# Side-chain edits at a nanobody interface with glucose-specific EIIA

The target is the PTS system glucose-specific EIIA component of Staphylococcus aureus.

Target sequence: MFKKLFGKGKEVQKDIAIYAPLTGEFVKIEDIPDPVFAQKMMGEGFGINPTEGEVVSPIAGRVDNVFPTKHAIGLKADNGLELLVHIGLDTVQLDGEGFEVLVSSGDEVNVGDPLVRFNLEYINNNAKSVISPIIITNTDQAASINIYDENAVIKGETKVIDVTMN

Starting nanobody, numbered sequentially along its chain: QWQLVESGGGLVQAGGSLRLSCTASGFTIRNLIMGWYRQTAGNEREWVAAISSGGTTAYADSVKGRFTISRDNAKNTVYLQMNSLKPEDTAVYYCAARGFFEDIIQDYQTYWGQGTPVTVSS

However plausible, the structures and binding effects described here were computed, not measured.

## CDR3 and the surface around target Phe67

The Gln106→Tyr mutant was predicted to perform on par with its parent, the starting nanobody. Gln106, in CDR3, had only grazed target Phe67 and Pro68. The tyrosine lay against target Asn65 and Phe67 and made a backbone hydrogen bond with Asn65. The added contact brought no evident benefit, and the edit was not kept.

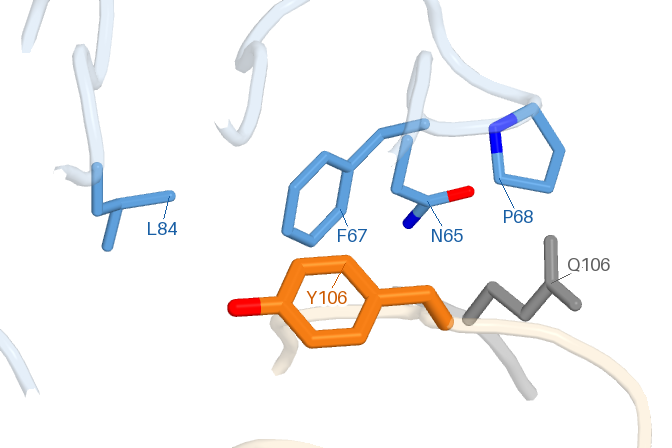
Gln106→Tyr, with the old side chain in gray, the new one in orange, and target Asn65, Phe67, Pro68 and Leu84 in blue. Each close-up shows one of several predicted models, with close polar atoms joined by dashes; the discussion ignores those that don't recur across predictions.

Following Ile105→Gly/Asp107→Gly, predicted affinity decreased relative to the parent. Binder Ile105 had no steady partner, whereas Asp107 had rested on target Phe67 and hydrogen-bonded to target Thr69. The mutant could not be placed reliably on the target. Two nearby glycines may have made CDR3 too flexible.

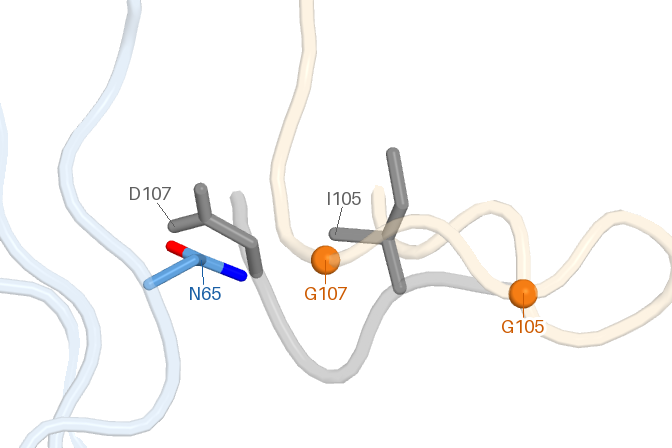
Ile105→Gly/Asp107→Gly near target Asn65, with the parent laid onto the mutant's pose.

Introduced into CDR3, Tyr108→Asn severely compromised the computed affinity. The tyrosine had packed against target Phe37, Met42 and His86, and without it no dependable binding pose emerged. A small polar amide probably could not replace a broad ring among these aromatic and sulfur-containing side chains.

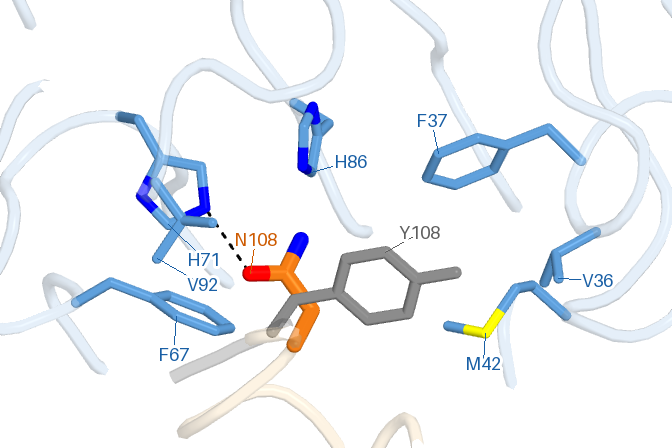
Tyr108→Asn among target residues including Phe37, Met42, Phe67 and His86.

For the binder carrying Asp107→Gly alone, modelled association was on par with the parent, which stayed unchanged. Glycine gave up the hydrogen bond to target Thr69 and only brushed target Phe67. The aspartate therefore seemed dispensable, and the earlier double-glycine loss probably arose from Gly105 or from the combination.

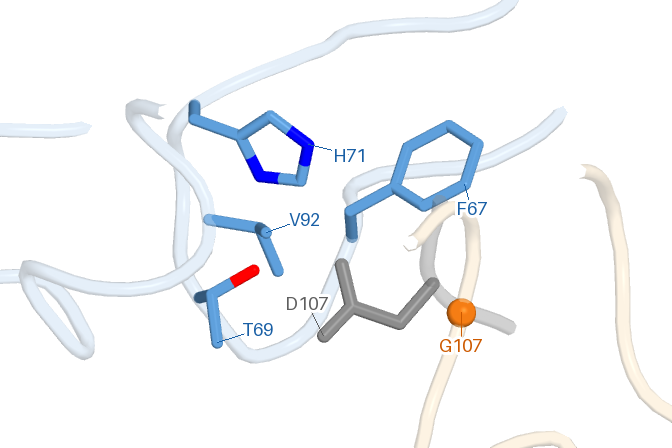
Asp107→Gly beside target Phe67, Thr69, His71 and Val92.

The Ile33→Met/Tyr108→Ile mutant performed far worse than the parent in the predictions. Ile33, in CDR1, had sat against target Val36, Met41 and Met42, adjoining the patch covered by binder Tyr108. The mutant's placement was too uncertain to interpret. Removing the ring again was a plausible cause, although the methionine may also have contributed.

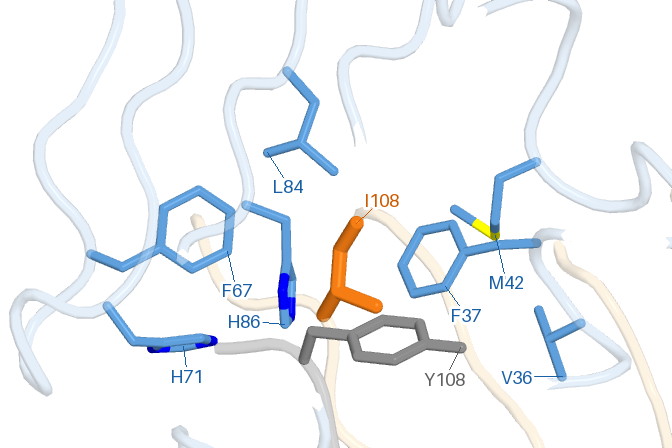
Tyr108→Ile with surrounding target residues including Val36, Phe37, Met42 and His86.

## CDR2, CDR3 and the target's methionine pair

After Thr56→Lys/Asp107→Gly, predicted affinity increased, and this mutant became the parent. In CDR2, Thr56 had scarcely reached target Met41, but the longer lysine lay along it and hydrogen-bonded to the backbone of target Gln39. Gly107 again gave up the bond to target Thr69 and most contact with Phe67. The pose shifted, and binder Tyr108 left target Phe37. Since Gly107 alone had been neutral, the lysine was the likelier source of the gain.

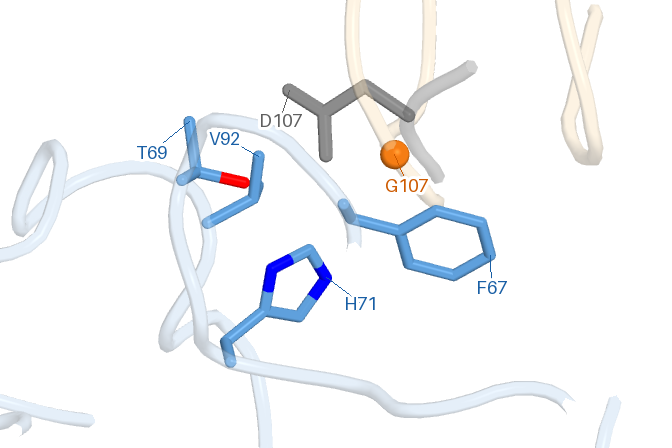
The Asp107→Gly edit of this pair, near target Phe67, Thr69, His71 and Val92.

Introduced into this new parent, Ala58→Ser/Phe100→Ile lowered the computed affinity. In CDR2, Ser58 kept alanine's contact with target Gln39 and added a hydrogen bond to it. In CDR3, the edit at position 100 exchanged target Phe67 for Met42, Leu84 and Thr137. Binder Tyr108 regained target Phe37 and hydrogen-bonded to target Asp34, while binder Ser52 lost target Met41. Losing the contact between the two phenylalanine rings may have outweighed these gains, but neither edit was tested alone.

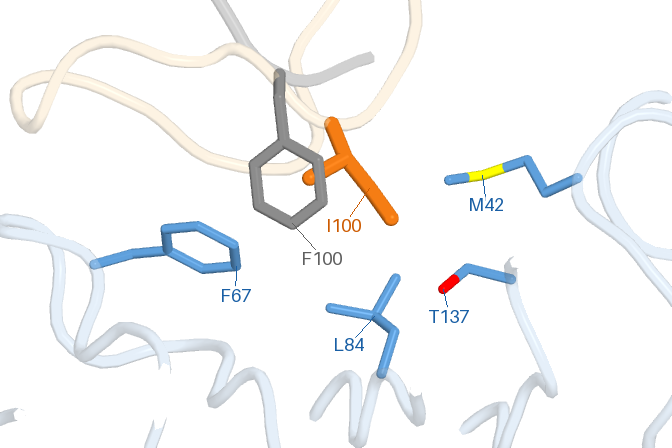
Phe100→Ile with target Met42, Phe67, Leu84 and Thr137.

With Gln106→Thr/Tyr108→Trp, predicted association matched the parent's, and neither edit was retained. Binder position 106 traded a glancing contact with target Val92 for packing on Pro68. Trp108 preserved tyrosine's contacts with target Met42, Phe67 and Leu84 and its backbone hydrogen bond with His71, and it added His86. As the pose moved, binder Ile105 reached target Pro68 and binder Ser52 left target Met41. Another large aromatic residue thus appeared acceptable at position 108.

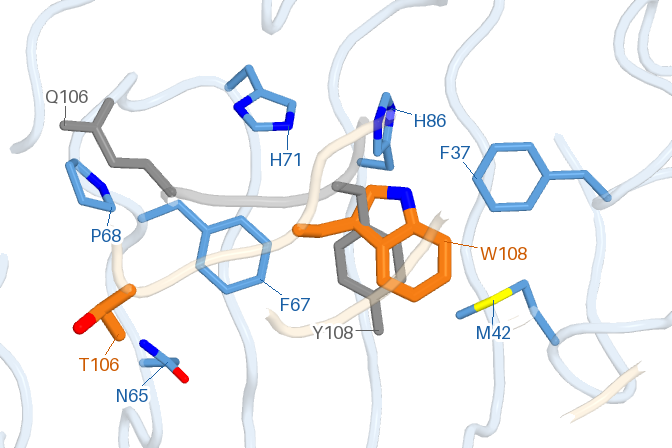
Gln106→Thr/Tyr108→Trp near target residues including Met42, Phe67, Pro68, His71 and His86.

The Ser52→Phe mutant was predicted to perform far worse than the parent. The small CDR2 serine had rested against target Met41, and its replacement left no trustworthy pose. The phenyl ring may have been too bulky for that space.

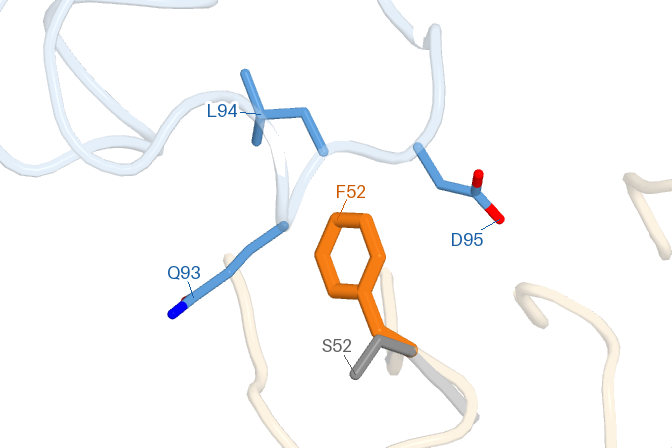
Ser52→Phe near target Gln93, Leu94 and Asp95, with the parent superimposed on the mutant's pose.

## The target segment from Asp34 to Met41

Following Arg98→His, computed affinity rose, and the edit was carried forward. This CDR3 arginine had formed a salt bridge with target Asp34 and touched Val36, whereas histidine kept only the Val36 contact. The binder resettled, bringing its Phe100 onto target Leu84 and its Tyr108 back onto target Phe37. Salt bridges often contribute little once the cost of shedding water is paid, so the shorter residue may have traded one for better packing nearby.

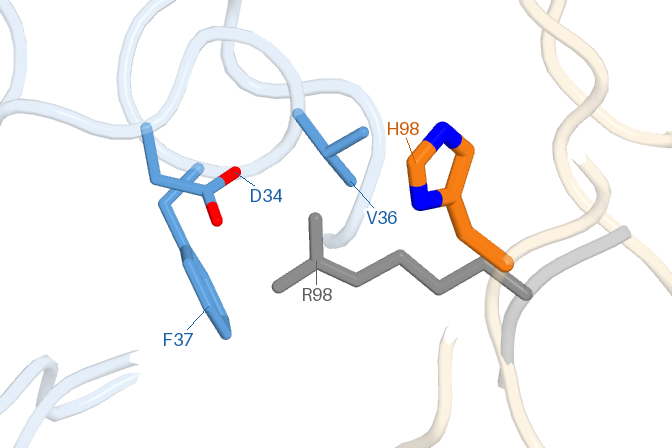
Arg98→His beside target Asp34, Val36 and Phe37.

The reversion Lys56→Thr weakened predicted affinity, so the lysine stayed. Threonine lost the hydrogen bond to the backbone of target Gln39 and only skimmed Met41. Binder Gln106 gained a backbone hydrogen bond with target Asn65 and contact with Pro68, apparently without compensating. This single edit supported crediting Lys56 for the earlier gain.

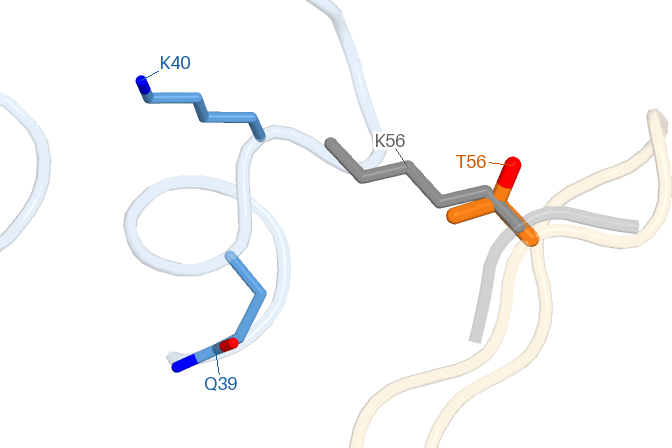
Lys56→Thr beside target Gln39 and Lys40.

For the binder carrying Ser52→Asn, modelled association was favored over the parent, which it replaced. The serine by now made only marginal contact with target Met41. Asparagine packed against that residue and hydrogen-bonded to its backbone. A compact amide seemed to offer enough reach to find a polar partner without the bulk of phenylalanine.

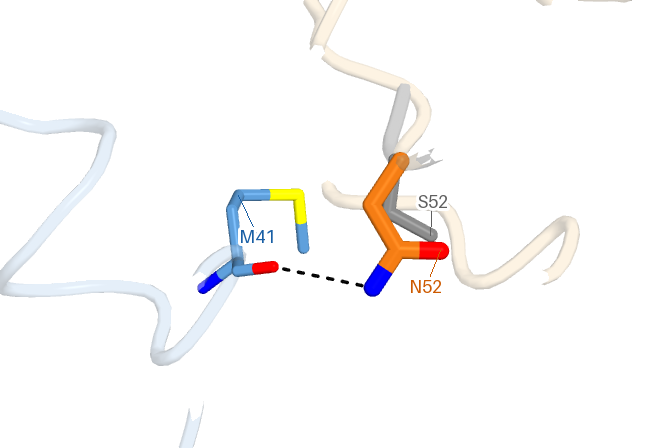
Ser52→Asn next to target Met41.

The Asn52→Leu/Gly107→Ala mutant fared far worse than that parent in the predictions. Binder Asn52 had engaged target Met41, while Gly107 had lightly touched target Phe67 and His71. No reliable pose was found for the mutant. Leucine is close to asparagine in size but its side chain cannot hydrogen-bond, which could explain the loss, although a role for the alanine was not excluded.

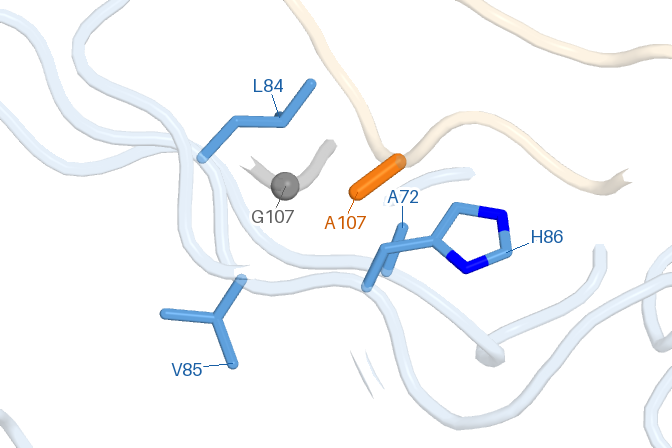
Gly107→Ala near target Ala72, Leu84, Val85 and His86, with the parent laid onto the mutant's pose.

## CDR3 near target Pro68 and Val92

After Ile105→Leu, predicted affinity was maintained, and the parent was kept. Isoleucine had leaned on target Pro68, but leucine found no steady partner, and binder Gln109 also lost target Val92. Both contacts therefore seemed to contribute little.

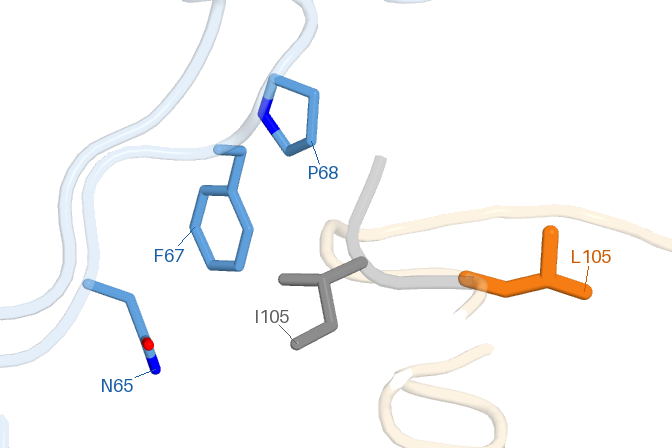
Ile105→Leu with target Asn65, Phe67 and Pro68.

Introduced together, Lys56→Ile/Tyr108→Val compromised the computed affinity. In this parent Lys56 only grazed target Gln39, Lys40 and Met41, and isoleucine just brushed Met41. Binder Tyr108 had covered target Val36, Phe37, Met42 and His86, whereas valine made only faint contact with Val92. In the shifted pose, binder Phe101 moved onto target Met42, Phe67 and Leu84, perhaps partly replacing the missing ring. Either edit could have caused the decline, since both positions had been sensitive before.

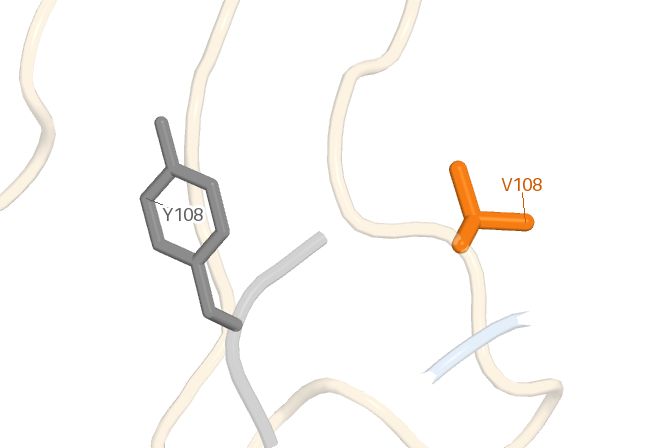
Tyr108→Val, with the parent overlaid on the mutant's pose and no target residue close enough to be drawn.

For the binder carrying Ile105→His/Gly107→Val, expected association was on par with the parent, and the pair was not adopted. His105 preserved isoleucine's contact with target Pro68. Val107 also settled on that proline, in place of glycine's slight contacts with target Phe67 and His71, while binder Gln109 left target Val92. Tolerance of valine here suggested that Leu52, more than Ala107, had caused the earlier large drop.

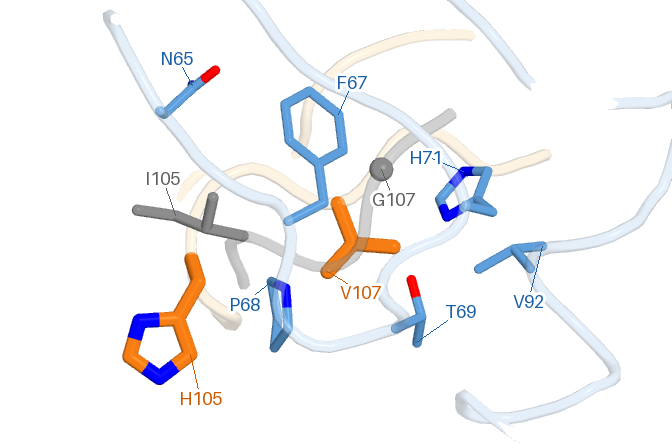
Ile105→His/Gly107→Val near target residues including Phe67, Pro68, Thr69 and His71.

## The interface as a whole

The best design carried Ser52→Asn/Thr56→Lys/Arg98→His/Asp107→Gly. It was predicted to bind far better than the starting nanobody, with moderate confidence in its modelled interface.

Its sequence: QWQLVESGGGLVQAGGSLRLSCTASGFTIRNLIMGWYRQTAGNEREWVAAINSGGKTAYADSVKGRFTISRDNAKNTVYLQMNSLKPEDTAVYYCAAHGFFEDIIQGYQTYWGQGTPVTVSS

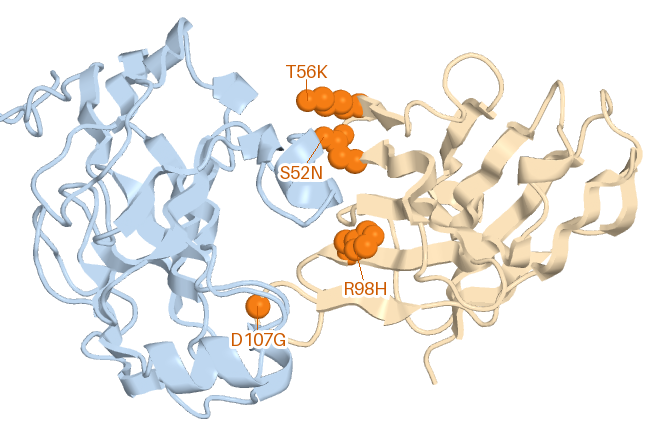
The whole complex, with the target in pale blue, the binder in pale orange and the side chains that differ from the start as orange spheres.

The predictions favored a binder that covered the target's hydrophobic surface with aromatic and aliphatic side chains. Binder Tyr108 lay against target Val36, Phe37, Met42 and His86, and binder Phe100 against target Met42, Phe67 and Leu84. Binder Ile33 and Ala50 met target Met41, while framework Trp47 and CDR2 Ala58 met target Gln39, although none of these four was varied alone.

Around that core, the predictions favored asparagine at binder position 52, bonded to the backbone of target Met41, and histidine over arginine at 98, even at the cost of a salt bridge. They also preferred lysine to threonine at 56, though its faint contacts in the best design did not explain why. Binder positions 105 to 107 accepted several substitutions without predicted gain. The changes to avoid, by these predictions, were a nonaromatic residue at 108, a bulky or purely hydrophobic side chain at 52, glycines at both 105 and 107 and, less certainly, loss of the ring at 100.